Fitting a helical minibinder to a streptococcal N-acetyltransferase

How does a small protein grip a surface where greasy side chains lie among charges and exposed backbone? It has to cover the nonpolar parts without crowding them, and compensate any polar group it takes out of water. That is the problem at this site on an N-acetyltransferase from Streptococcus.

Here is the target: MTVKPLVAFAQNTHIETERLKLRPMVAADLDDYHAFTSDDELLKYNYHAHKDKRESLEGLVMYNMASPLGRYAIELKENQRMIGNIVLYLNDEQDVASIGYTLHVNYHHQGYAIEAALALKELFWEVADLKILTASCDSRNNASEKVMKKLGMQLVRRREGAKNLRGEIVTMLDYEIRKPVNEV

And here is the starting binder, 66 residues long, with two helices at the interface: SPKYTFEQLDEVAAKIKEAYKEAVRLLEEYKETGDEEVLKKLNKQSPIILRLWDLYRIMIVDLFTS

Computed backbone of the complex, before any changes:
Amino acid sequence: MTVKPLVAFAQNTHIETERLKLRPMVAADLDDYHAFTSDDELLKYNYHAHKDKRESLEGLVMYNMASPLGRYAIELKENQRMIGNIVLYLNDEQDVASIGYTLHVNYHHQGYAIEAALALKELFWEVADLKILTASCDSRNNASEKVMKKLGMQLVRRREGAKNLRGEIVTMLDYEIRKPVNEV
Amino acid sequence: SPKYTFEQLDEVAAKIKEAYKEAVRLLEEYKETGDEEVLKKLNKQSPIILRLWDLYRIMIVDLFTS
Repeated sequence: MTVKPLVAFAQNTHIETERLKLRPMVAADLDDYHAFTSDDELLKYNYHAHKDKRESLEGLVMYNMASPLGRYAIELKENQRMIGNIVLYLNDEQDVASIGYTLHVNYHHQGYAIEAALALKELFWEVADLKILTASCDSRNNASEKVMKKLGMQLVRRREGAKNLRGEIVTMLDYEIRKPVNEV
Repeated sequence: SPKYTFEQLDEVAAKIKEAYKEAVRLLEEYKETGDEEVLKKLNKQSPIILRLWDLYRIMIVDLFTS
């Protein structure tokens, strides 16, 4: 019935929801990708914003084209624009996936992040031998934490004194949800 | 039984690696020059790489679920 998570990712490179298409990123996404990866205020709890399109193109080539499985452009069906990205990172044992996303500021508070994240959780809970979904956010990132709670995740650890990708000392919140036990 | 072999999977992986090397070369050229014609070439290279990944993933599914 279920398969190893990497096989499930290989089977599901294109996922549709009510309003979204989750699909592989391509170099032609550069302008839409840059529009949100260059927003320093949006990314203040994550990584340094890209200073120009060269840095954004490097991100597309070096991460997304190099290893596309589990990495999705979030495309809005209404306007066919890439409005963000969402990624599942598998651990080596393939029993845990970490979820991360970024969404253009103009598309916040419209349920798009949770729509994309729920679609991934529900699909891979059903088709993959995936046991645990995790996510982490800076303790100051209330929006990200709200999405984790809407996914049904629970806080399992606070990592005080952590160093973020900007070199700041922060508290990271680690959330997880375990797949319900099936009796088969 | 599977339609593909692990040797065929390795051949496609090698083609992905070669296609990806060209994408990295174009990226580095664009980073140095800002030449929009180089970006245009990279935009054409991206779907070539995706088609190779599509073949690769079809083989993975076949080999691990047949």

Every structure and binding effect we discuss is a computed prediction, and none has been measured.

We begin by changing binder tyrosine 20 to histidine and phenylalanine 64 to tyrosine. This mutant is a keeper, predicted to bind far better than the start. The smaller histidine retains the hydrogen bond to the backbone of target Val61 and still rests on Ala66, but gives up packing against Val61 and Met65. Binder Tyr64 covers target Val7, as phenylalanine does. Elsewhere, binder Val24 and Lys31 gain packing against target Met62 and Arg54, respectively. This comparison cannot divide the credit, and both mutations enter the running best.

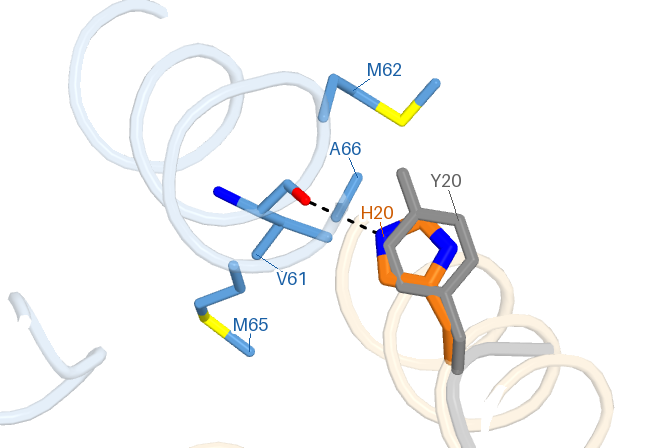
Tyrosine 20 to histidine, with the old side chain gray, the new one orange, and target Val61, Met62, Met65 and Ala66 blue. These views use one predicted model apiece and draw its polar contacts as dashes; the description keeps to bonds found in a majority of the models.

The leucine 27 to asparagine mutant falls far short of the running best in predicted binding. Leucine lies across target Leu57, Glu58, Val61 and Met62, whereas asparagine reaches only Glu58 and Val61. A polar amide probably suits this largely greasy patch poorly, and a new contact between binder Ile60 and target Val7 does not make up for it.

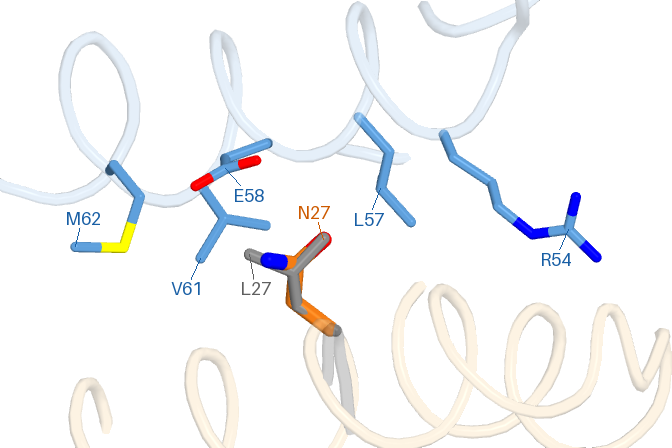
Leucine 27 to asparagine, beside target Leu57, Glu58, Val61 and Met62.

From what the model says, tyrosine 30 to valine likely diminishes binding greatly. The tyrosine lies against target Arg54 and Leu57, while the mutant cannot be placed reliably on the target. A short, branched side chain presumably lacks the ring's reach, and valine is also a mediocre helix former.

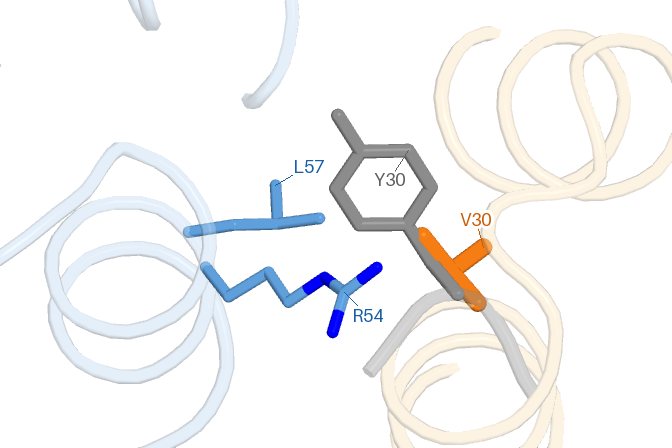
Tyrosine 30 to valine, with target Arg54 and Leu57.

With leucine 9 to methionine, the binder is predicted to hold the target more firmly. Neither side chain, here in the first helix, makes a lasting target contact. On the second helix, binder Ile60 now meets target Val7 and Ala10, so the effect may be indirect, though the contacts do not tell us how. We carry Met9 forward.

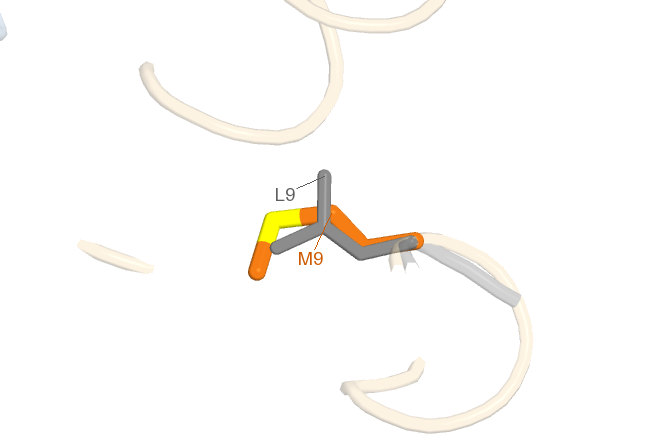
Leucine 9 to methionine, with no target residue near enough to draw.

For arginine 57 to valine with tyrosine 64 to isoleucine, the predicted effect on binding is strongly unfavorable. Valine still touches target Ala10 but loses arginine's hydrogen bond to its backbone, and isoleucine lets go of target Val7. Binder Ile60 also loses target Val7 and Ala10, and binder Val61 loses Ala10. This end of the helix seems to loosen, and either mutation could be responsible.

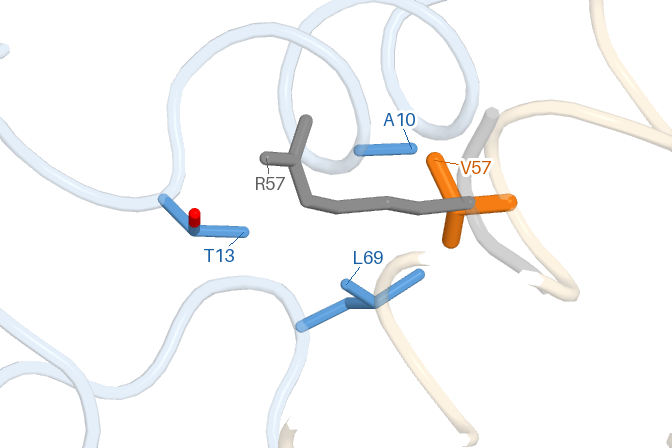
Arginine 57 to valine, near target Ala10, Thr13 and Leu69.

The mutant with valine 24 to phenylalanine and tryptophan 53 to phenylalanine is one to drop, with far worse predicted binding. In the running best, binder Val24 touches target Met62, and binder Trp53 covers target Pro68 and Leu69. The mutant has no dependable placement, so crowding at 24 and lost coverage at 53 remain conjectures.

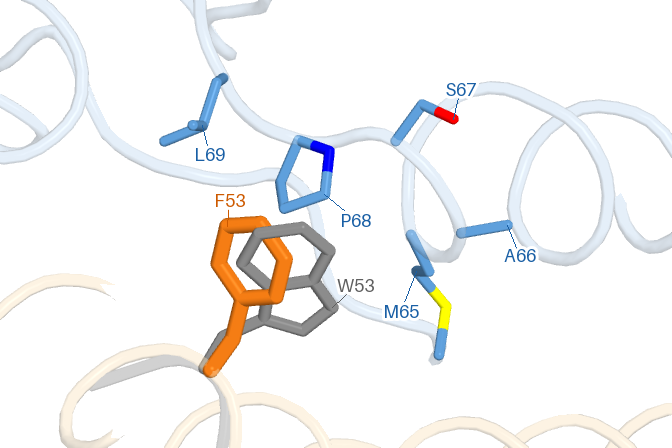
Tryptophan 53 to phenylalanine, along the target stretch from Met65 to Leu69.

Pairing isoleucine 49 to valine with leucine 50 to alanine leaves modelled binding far below the running best. Val49 settles against target Met65, which isoleucine only grazes, while Ala50 gives up leucine's contacts with target Pro24 and Val26. Target Met65 also gains packing from binder His20 and a hydrogen bond to its backbone from binder Trp53. New contacts evidently need not mean a better design, and these do not single out a cause.

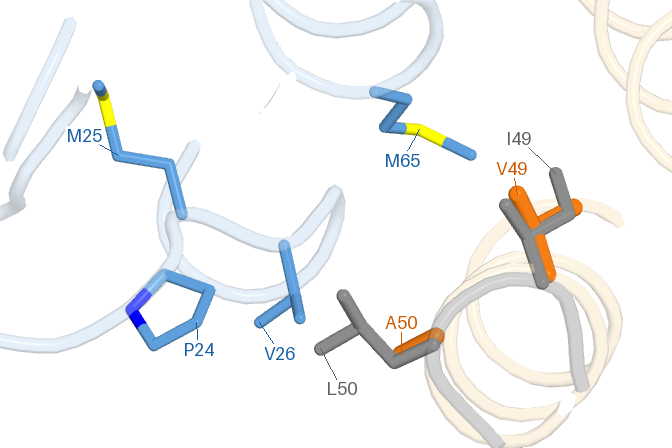
Leucine 50 to alanine and isoleucine 49 to valine, with target Pro24, Met25, Val26 and Met65.

The model suggests that isoleucine 49 to phenylalanine with tryptophan 53 to glutamate sharply weakens binding. No trustworthy bound arrangement emerges. Glutamate would put a charge where the indole ring covers nonpolar target Pro68 and Leu69, which is plausibly costly, but the added bulk near target Met65 could matter too.

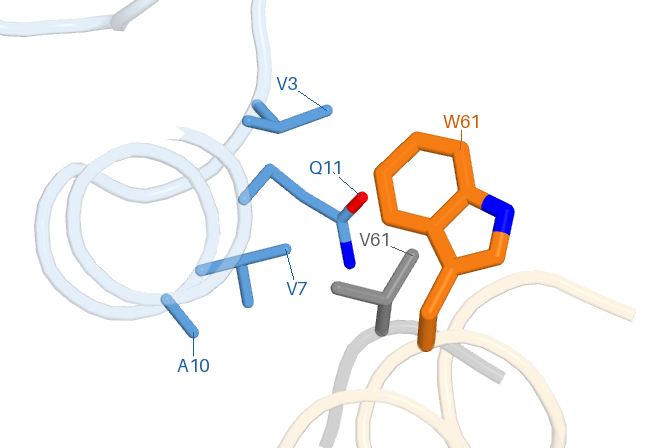
Valine 61 to tryptophan, with target Val3, Val7, Ala10 and Gln11.



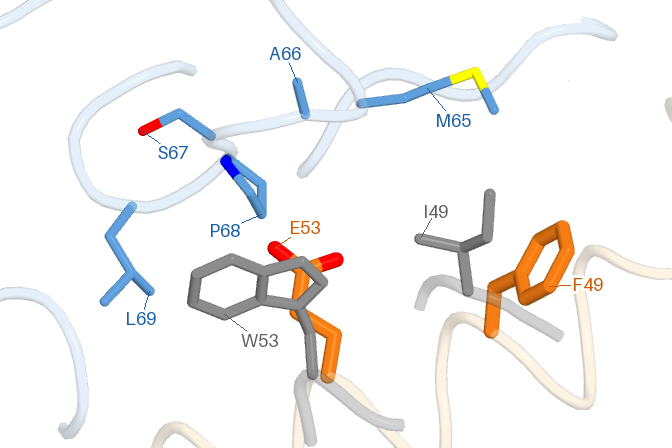
Tryptophan 53 to glutamate and isoleucine 49 to phenylalanine, laid onto the earlier design's pose beside target Met65, Pro68 and Leu69.

Just ahead of that mutant in the run comes asparagine 43 to isoleucine with valine 61 to tryptophan, and with these the binder is expected to hold the target much less firmly. Isoleucine touches target Ala27 and Ala28 but cannot make asparagine's hydrogen bond to the Ala28 backbone. Tryptophan keeps target Gln11 and reaches Val3 and Val7, yet both it and binder Ile60 lose Ala10. Either the missing hydrogen bond or an oversized ring could explain the result.

The computed effect of leucine 50 to phenylalanine with valine 61 to threonine is strongly unfavorable. The original leucine touches target Pro24 and Val26, and the valine touches target Ala10 and Gln11, but where the mutant sits is uncertain. We cannot separate added bulk at one site from added polarity at the other.

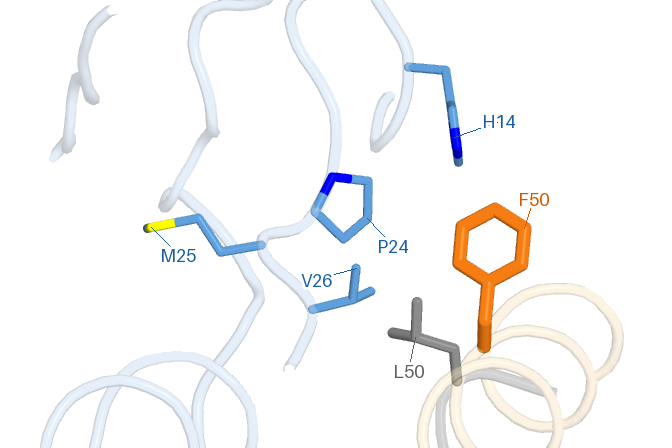
Leucine 50 to phenylalanine, near target His14, Pro24, Met25 and Val26.

The alanine 23 to tryptophan mutant is dropped, as it is predicted to bind far worse. Alanine just brushes target Val61 and Met65, and with tryptophan no convincing complex forms. The likely lesson is that a lightly touching residue may have little spare room around it.

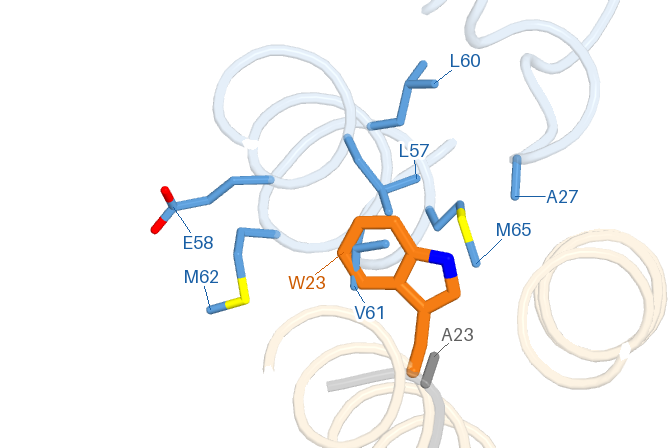
Alanine 23 to tryptophan, laid onto the earlier design's pose near target Leu57, Val61, Met62 and Met65.

Lysine 31 to tryptophan with asparagine 43 to valine underperforms the running best by a wide margin in predicted binding. Tryptophan preserves the packing and the backbone hydrogen bond to target Arg54, but forfeits the salt bridge to Glu58. Valine touches target Ala27 and Ala28 without asparagine's hydrogen bond. Both mutations remove a polar interaction, and either loss may contribute.

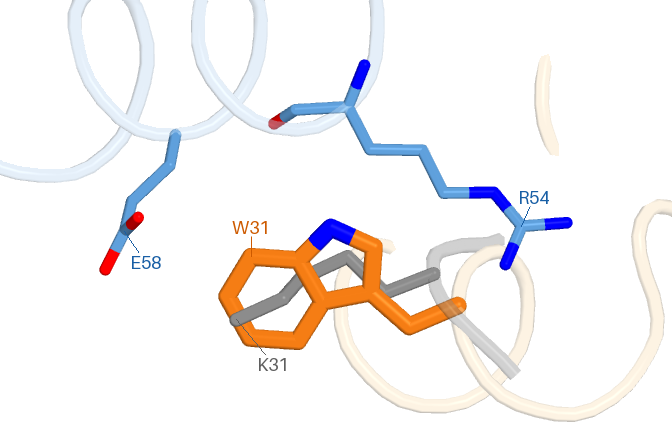
Lysine 31 to tryptophan, with target Arg54 and Glu58.

According to the model, histidine 20 to valine with lysine 31 to alanine likely weakens binding a great deal. Val20 stays on target Ala66 but loses the hydrogen bond to target Val61. Ala31 still touches target Arg54 but loses both the hydrogen bond there and the Glu58 salt bridge. Binder Leu27 leaves target Val61, and binder Tyr30 no longer packs against Arg54 and Leu57. Although binder Ile49 and Trp53 gain contacts with target Met65 and Ala66, respectively, the first helix appears to lose its seating.

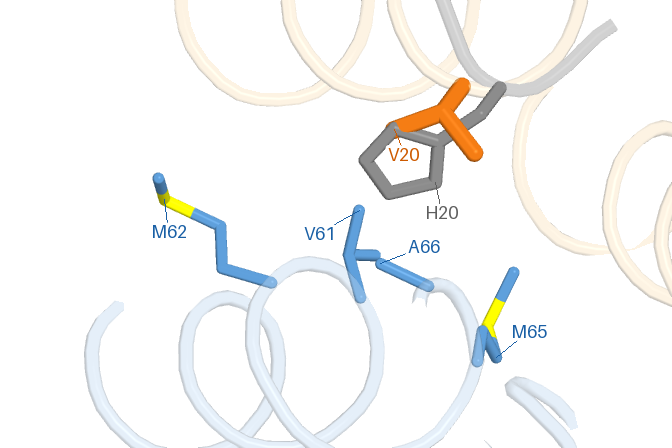
Histidine 20 to valine, beside target Val61, Met62, Met65 and Ala66.

With leucine 50 to alanine and arginine 57 to alanine, the modelled binder holds the target more firmly, and both join the running best. Ala50 loses target Pro24 and only skims Val26. Ala57 touches target Ala10 without arginine's hydrogen bond. These contacts do not explain the gain, although alanine's preference for helices may help. Notice that Ala50 also appears in the much poorer mutant with Val49, so we cannot judge a mutation from one pairing.

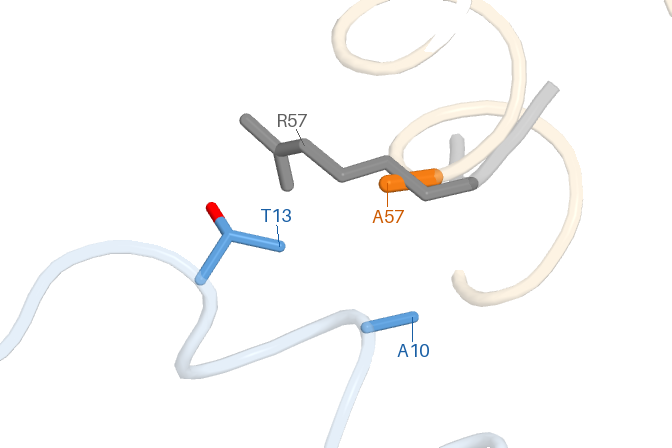
Arginine 57 to alanine, with target Ala10 and Thr13.

For tryptophan 53 to isoleucine with alanine 57 to arginine, the expected effect on binding is strongly unfavorable. Tryptophan covers target Pro68 and Leu69 and alanine meets Ala10, whereas the mutant has no well-defined placement. Because earlier designs accommodate Arg57, suspicion falls on losing the indole, though that change is not isolated.

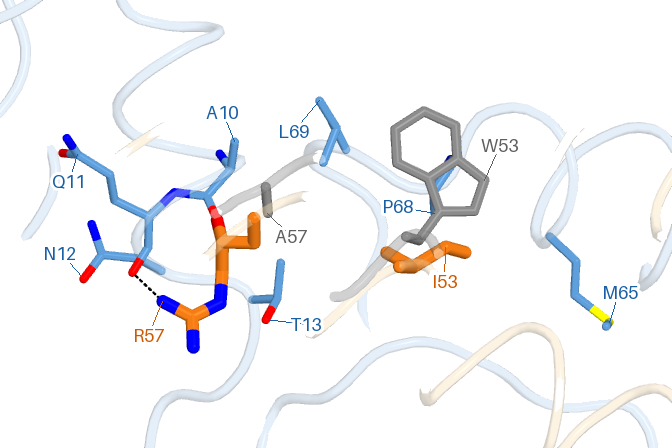
Alanine 57 to arginine and tryptophan 53 to isoleucine, near target Ala10, Thr13, Pro68 and Leu69.

The histidine 20 to tyrosine mutant is discarded, with far worse predicted binding. Tyrosine keeps the hydrogen bond to target Val61 and the Ala66 contact, and adds packing against Val61. However, binder Lys31 loses its packing against target Arg54, and binder Tyr64 loses target Val7. This reversal isolates position 20, and suggests that the smaller ring lets the rest of the interface seat better.

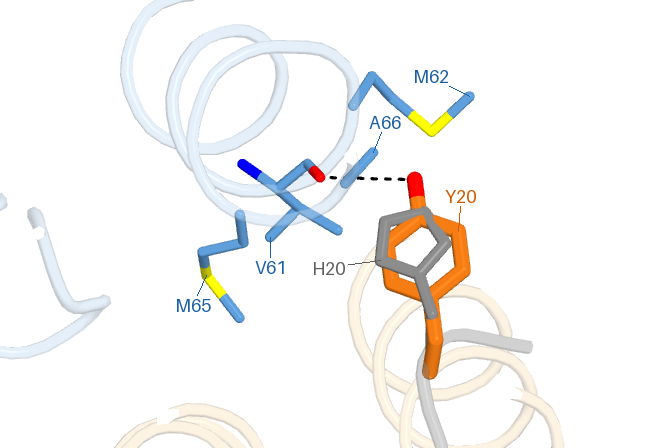
Histidine 20 to tyrosine, with target Val61, Met62, Met65 and Ala66.

The overall best therefore carries Met9, His20, Ala50, Ala57 and Tyr64. It is predicted to bind far better than the start, with a confidently modelled interface.

Here is its sequence: SPKYTFEQMDEVAAKIKEAHKEAVRLLEEYKETGDEEVLKKLNKQSPIIARLWDLYAIMIVDLYTS

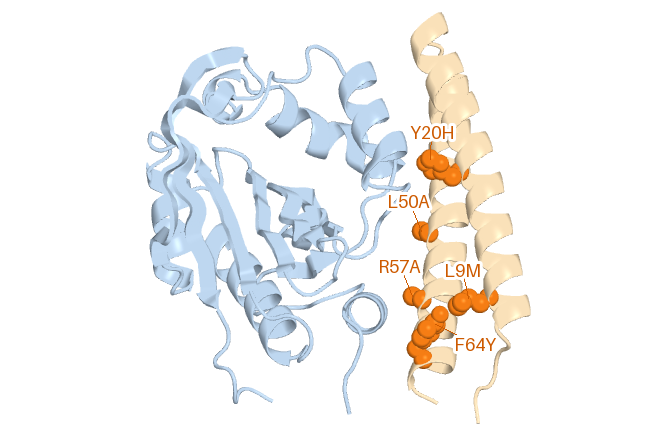
The whole final complex, with the target pale blue, the binder pale orange, and side chains that differ from the start as orange spheres.

So what does this target want? On the binder's first helix, the predictions favor histidine at 20, bonding to the backbone of target Val61, leucine at 27 on the nonpolar patch, tyrosine at 30 against target Arg54 and Leu57, and a small residue at 23. They also favor methionine at 9, away from direct contact.

With less certainty, because the mutations come in pairs, they favor lysine at 31 opposite target Glu58, tryptophan at 53 over target Pro68 and Leu69, asparagine at 43, and alanines together at 50 and 57. Binder Ile60, Val61 and Tyr64 cover the target around Val7 and Ala10. The predictions argue against a polar amide at 27, a short side chain at 30, a large ring at 23, and tyrosine at 20, even where it adds local contact.